# Side-chain swaps in a minibinder against PatD

A phenylalanine, flanked on its helix by an isoleucine and a methionine, marks this site on the cyanobacterial heterocyst frequency control protein PatD. Arginines and glutamines surround the greasy patch. The structures and binding effects described here, however plausible, were computed rather than measured.

Target sequence: MILMVSLPYPSRYQTLKEQLQAVERLAIASQPDVAQVQAAFLQAQQWFQQAILDDTEAAIPEAIAGEVQAYGVELNKQLRLLGIDVMFLQSSRQAQTRMQRQAQIRDRLQLLQTYCDRVLALDSDPAADSEPPSA

Starting binder: PSDEELIFELMELFRELLAELKSGKPDEKKARKLARKIKRIIKKLGNPDLEEQFDQLVEEYFGD

Co-folded model of the target and the binder:
């Protein structure tokens, strides 16, 4: 197990992306196990809280710090909304409603992964991708 | 109230609604009251996707 304090900031976002991919695989299954989806979501949310929001000791270059923070704000908002999406999935009683909820969850997970990818791209070429997301 | 406060209240009320709807003997009057509170919060958030999804939930459970 890697201690969170020893991880550079790009690895923290790569880990979040992998956890979001795990949520996605579980959520878009033909017969999703909602308890497993909830557990995977909570793991990703706990990692985000602990490794990205709470731990400010990661060395983020000053040139991209503002943009990384802006993506962190958007990730936080979308993760909260994802939690609500999972509650909608839990409430579904009909196959058509379940499929609509799964599609919404997939779309939000793709958006979350896109934000992770944009943070990761700032590490490799910060001058080329200095466009912050809309609030 | 901030969006963060609204989302927190929404999640609390949504959990309470789901617990009621999935109970062995759901109280329809209590569930409808919770649904109205949730709808007001979603309107304050100004999120059309959430509103559409919640309206579908209400129709599915209450047969509007």
């Amino acid at each position: 197990m890697i201690l969170m304090v020893s991880l550079p900031y790009p690895s923290r976002y790569q880990t979040l992306k992998e956890q979001l991919q795990a949520v996605e695989r579980l959520a878009i299954a033909s017969q999703p196990d909602v308890a497993q989806v909830q557990a995977a979501f909570l793991q990703a949310q706990q990692w985000f809280q602990q490794a990205i929001l709470d731990d400010t000791e990661a060395a983020i270059p000053e040139a991209i710090a503002g943009e990384v923070q802006a993506y962190g704000v958007e990730l936080n908002k979308q993760l909260r909304l994802l939690g609500i999406d999972v509650m909608f999935l839990q409430s579904s009683r009909q196959a058509q409603t379940r499929m609509q909820r799964q599609a919404q969850i997939r779309d939000r997970l793709q958006l979350l992964q896109t934000y992770c990818d944009r943070v990761l791209a700032l590490d490799s070429d910060p001058a080329a991708d200095s466009e912050p997301p809309s609030a | 109230p901030s969006d963060e406060e609204l989302i927190f209240e929404l999640m609390e009320l949504f959990r309470e609604l789901l617990a009621e709807l999935k109970s062995g003997k759901p109280d329809e009057k209590k569930a409808r009251k919770l649904a109205r509170k949730i709808k007001r919060i979603i309107k304050k958030l100004g999120n059309p996707d959430l509103e559409e999804q919640f309206d579908q939930l209400v129709e599915e459970y209450f047969g509007d």

At the start, the binder's first helix laid L10, M11 and F14 across the target's I84, M87 and F88, while its third helix covered F88 and reached the loop at R93. Below, positions up to 64 belong to the binder and higher ones to PatD. Each mutant was built on the best design so far, called the reference.

## 1. F54Q, Q56N, E60D

With F54Q, Q56N and E60D in helix 3, the mutant ranked higher and became the reference. The shorter D60 kept its hydrogen bonds to the R93 and Q94 backbone and added one to T97. Q54 and N56 made only faint contact, but the binder's I42 now met F88. No single swap could be credited.

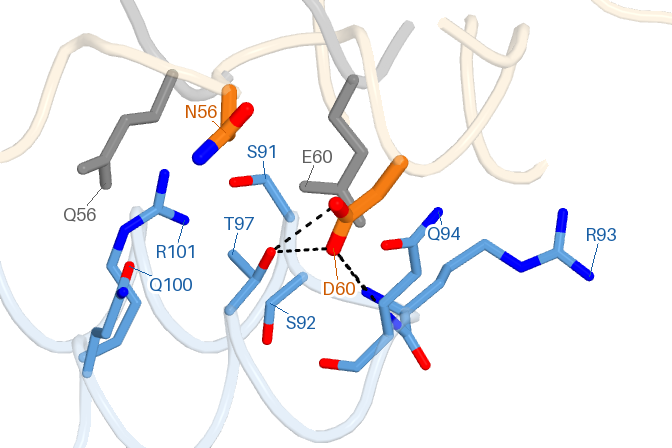
E60D and Q56N near the target's R93, T97 and R101, with old side chains gray, new ones orange and target residues blue. The close-ups each come from a single predicted structure, whose polar contacts are dashed; the description keeps to bonds found in a majority of the models.

## 2. F14L, Q53N, D55Q

The swaps F14L, Q53N and D55Q were predicted to impair binding severely. L14 still touched M87 and F88, though leucine offers less surface than a ring. N53 lost the hydrogen bond to D85, probably for lack of reach.

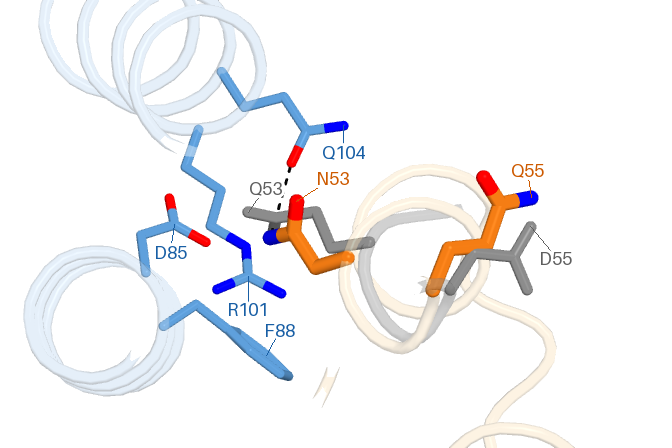
Q53N and D55Q beside the target's D85, F88, R101 and Q104.

## 3. L10N, F14V, Y61F

Combining L10N, F14V and Y61F ranked far lower, and no reliable complex emerged. A polar residue facing I84 and a smaller one facing M87 and F88 may have removed too much hydrophobic surface.

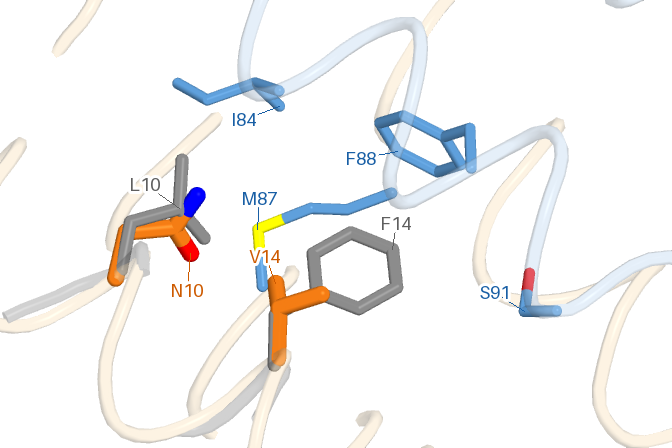
F14V and L10N, overlaid on the reference pose, near the target's I84, M87 and F88.

## 4. L50S, Q53I, L57R

L50S, Q53I and L57R were computed to be highly unfavorable, leaving the binder's placement uncertain. The leucines had covered L81, I84 and F88, which likely suit serine and arginine poorly. Isoleucine also cannot replace Q53's hydrogen bond to D85.

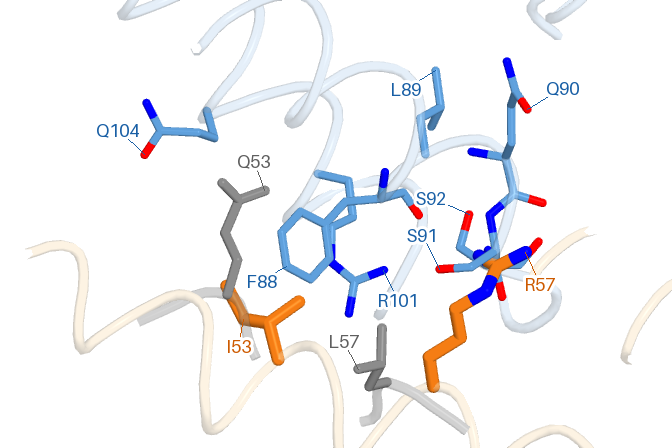
Q53I and L57R, overlaid on the reference pose, near the target's F88, S91 and R101.

## 5. M11A, L18I, N47M

The modelled interface improved with M11A, L18I and N47M, and all were carried forward. In a binder loop, M47 settled against L81, which asparagine had only grazed. This hydrophobic pairing may have offset A11's retreat from I84 and M87. I18 stayed on M87 and Q90, and the binder's D3 gained a salt bridge to K77.

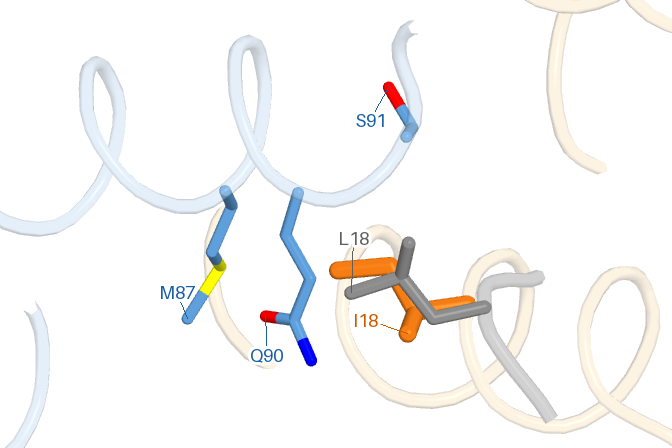
L18I beside the target's M87, Q90 and S91.

## 6. I18N, I42V, Y61W

Together, I18N, I42V and Y61W were expected to reduce affinity sharply. W61 spread over S91, S92 and R93, but polar N18 gave up M87, and F14 left I84. The added loop contact apparently could not repay the losses on the greasy patch.

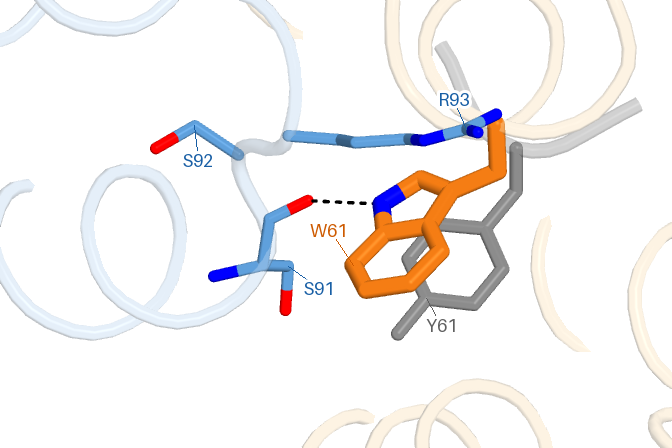
Y61W beside the target's S91, S92 and R93.

## 7. Q54I, L57T, Y61E

The mutant carrying Q54I, L57T and Y61E ranked much lower. The binder shifted: I54 reached F88, but the smaller T57 lost it, and E61 only skimmed R93. Nonpolar bulk at 54 seemed no substitute for the lost contacts.

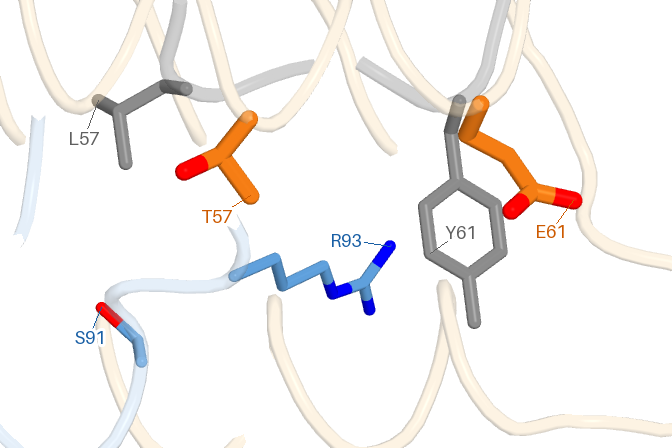
Y61E and L57T near the target's S91 and R93, with the reference overlaid on the new pose.

## 8. L10K, R15V, L21M

L10K, R15V and L21M were predicted to impair binding greatly, and gave no trustworthy pose. L10 had rested on I84 and R15 on M87. A charge against nonpolar I84 was a plausible cause, since burying it strips away its water.

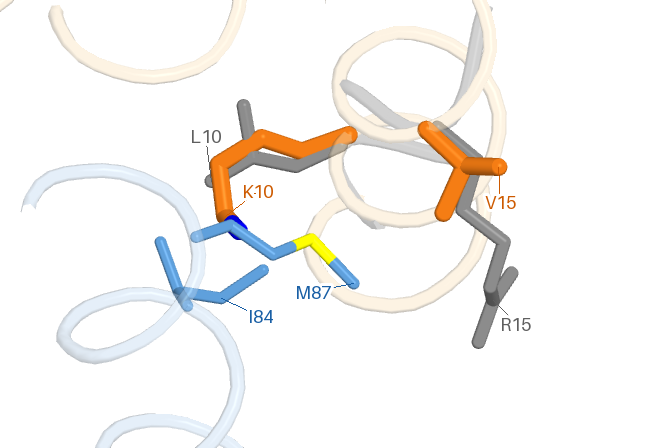
L10K and R15V, overlaid on the reference pose, near the target's I84 and M87.

## 9. I7M, L10R, E52L

With I7M, L10R and E52L, the design ranked far lower and could not be placed with confidence. Again a charge replaced the leucine facing I84, although altering I7, which had lain against R80 and L81, may have contributed.

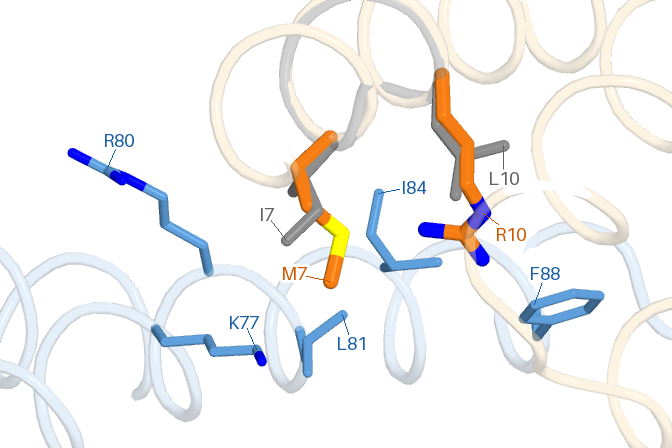
I7M and L10R, overlaid on the reference pose, near the target's R80, L81 and I84.

## 10. L21T, D49E, Y61I

L21T, D49E and Y61I were expected to enhance affinity and entered the reference. On helix 3, E49 kept the salt bridge to R108 and now also lay along Q104 and R108, probably thanks to its extra methylene. I61 traded side-chain contact with R93 for a hydrogen bond from its own backbone, and N56 bonded to Q100 and R101.

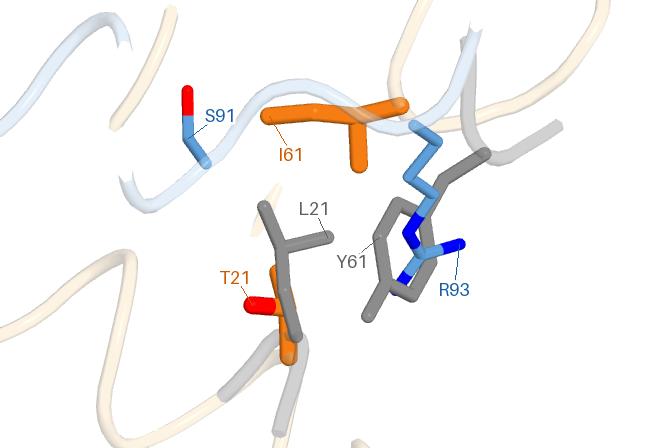
Y61I and L21T beside the target's S91 and R93.

## 11. E4Y, F14Q, D60E

The modelled interface deteriorated badly with E4Y, F14Q and D60E. Y4 forfeited the salt bridge to R80, and Q14 lost I84. E60 paired with R101 but released the backbone of R93 and Q94, suggesting that the shorter acid fitted better here.

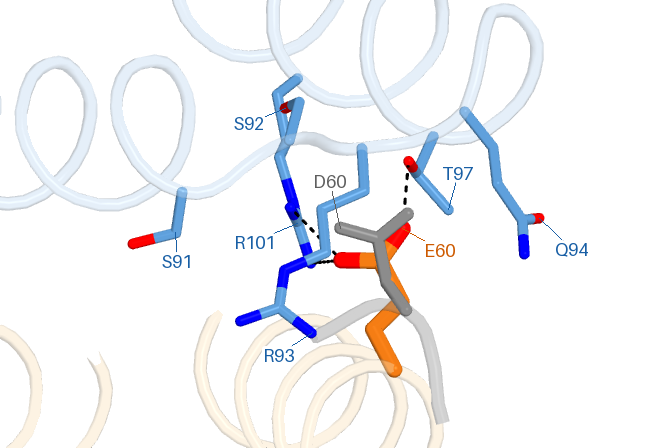
D60E near the target's R93, Q94, T97 and R101.

## 12. I7L, F14L, Q53R

Introducing I7L, F14L and Q53R gave a mutant that ranked lower. L7 lost R80, while L14 kept the ring's partners. R53 formed a salt bridge with D85 but sat close to R108, where repulsion may have cancelled the benefit.

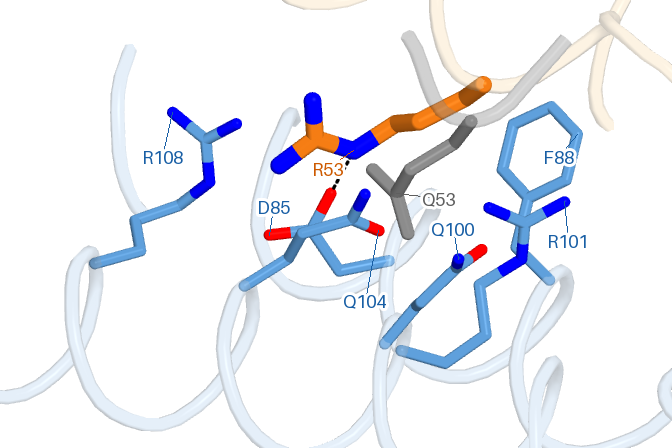
Q53R among the target's D85, F88, Q104 and R108.

## 13. E4K, L10V, E49F

E4K, L10V and E49F were computed to be strongly unfavorable. K4 put a positive charge beside R80, F49 lost the salt bridge to R108, and the shorter V10 scarcely reached I84. Both charge pairing and hydrophobic fit probably suffered.

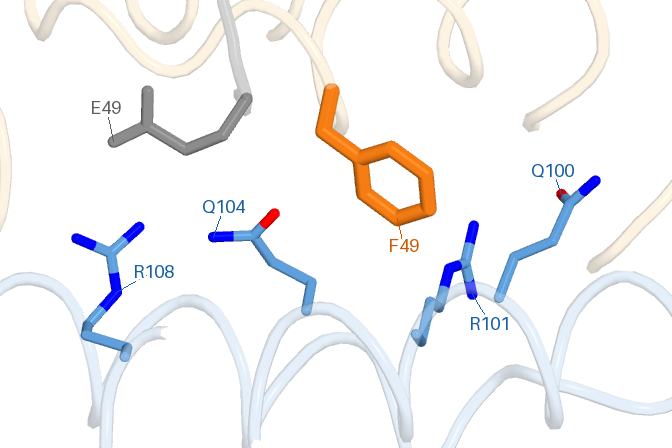
E49F near the target's Q100, Q104 and R108.

## 14. L50Q, L57I, E59M

After L50Q, L57I and E59M, the design ranked much lower. Yet Q50 gained hydrogen bonds to D85 and R108, and I57 stayed on F88, so the local contacts did not explain the drop. Losses along helix 1, at K77, L81 and M87, may have mattered more.

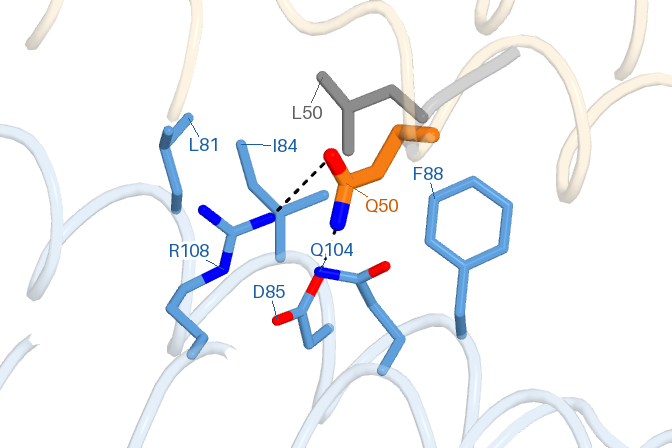
L50Q among the target's L81, D85, F88 and R108.

## 15. I7L, A11R, E52A

A large reduction in affinity was expected from I7L, A11R and E52A. R11 reached M87, but R15 left it, L7 lost L81, and A52 no longer bonded to Q100. The bulky arginine may have unsettled helix 1.

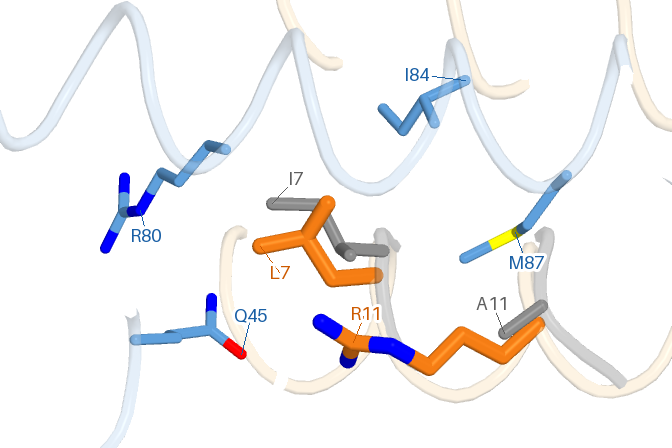
I7L and A11R near the target's R80, I84 and M87, with the reference overlaid on the new pose.

## 16. E4P, F8L, E49L

E4P, F8L and E49L made the modelled interface deteriorate sharply. None of the new residues held a steady contact with PatD. Losing the salt bridges to R80 and R108 was the likeliest cost.

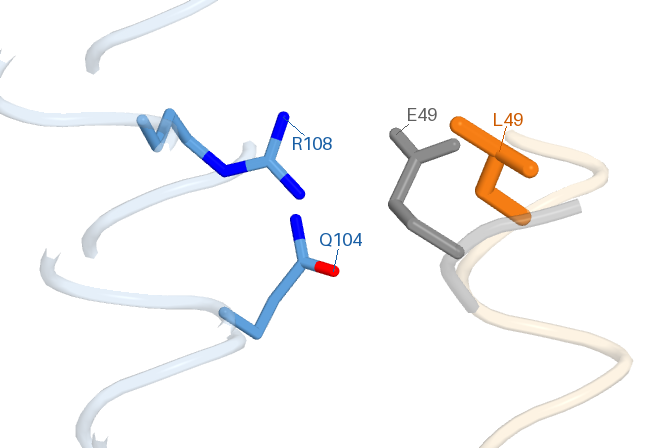
E49L beside the target's Q104 and R108.

## 17. T21E, N56D, L57F

T21E, N56D and L57F were predicted to impair binding. F57 remained against F88, and E21 only brushed S91 and R93. D56 lost the hydrogen bonds to Q100 and R101, hinting that a neutral amide suited this spot despite the nearby arginine.

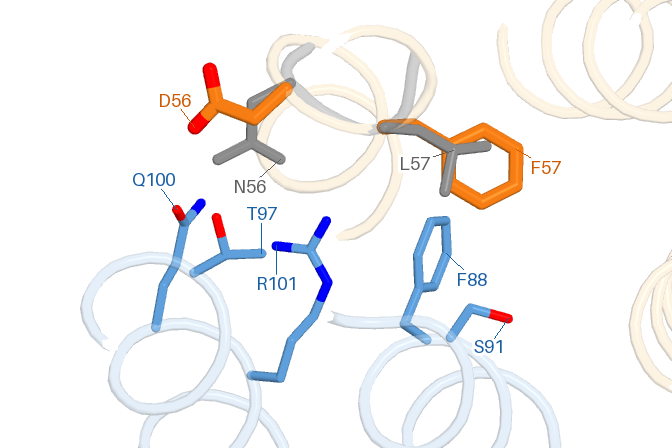
L57F and N56D near the target's F88, Q100 and R101.

## What PatD wants from a binder

The best design was mutant 10, which also carried the swaps of mutants 1 and 5. It ranked far higher than the start, with a confidently predicted interface.

Final binder: PSDEELIFELAELFRELIAETKSGKPDEKKARKLARKIKRIIKKLGMPELEEQQDNLVEDIFGD

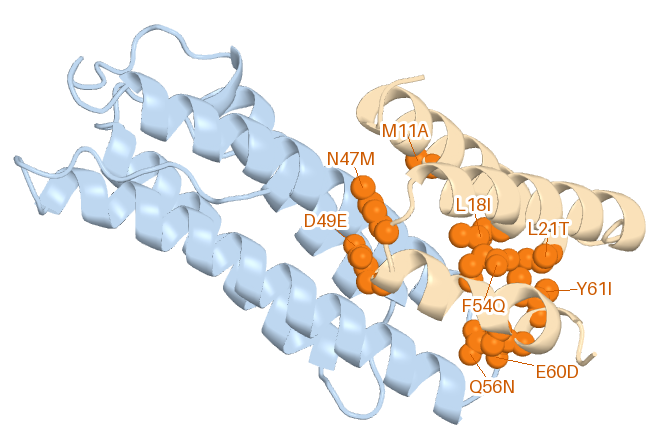
The final complex, with PatD pale blue, the binder pale orange and side chains that differ from the start as orange spheres.

Because swaps always came in groups, the preferences of single positions remain inferences. The predictions favored a hydrophobic center: I7 and M47 on the target's L81, L10 on I84, F14 across I84, M87 and F88, I18 on M87, and I42 and L57 on F88.

Around it, they favored acids facing the target's basic residues, with D3 at K77, E4 at R80 and E49 at R108. Polar groups of suitable length completed the fit: Q53 reaching D85, N56 meeting Q100 and R101, and the short D60 holding the R93 loop and T97.

The predictions disfavored mutants that made position 10 smaller, polar or charged, removed the ring at 14, replaced Q53 or L57, or gave up the acids at 4 and 49. New hydrogen bonds did not rescue designs that also lost hydrophobic contacts and salt bridges along helix 1.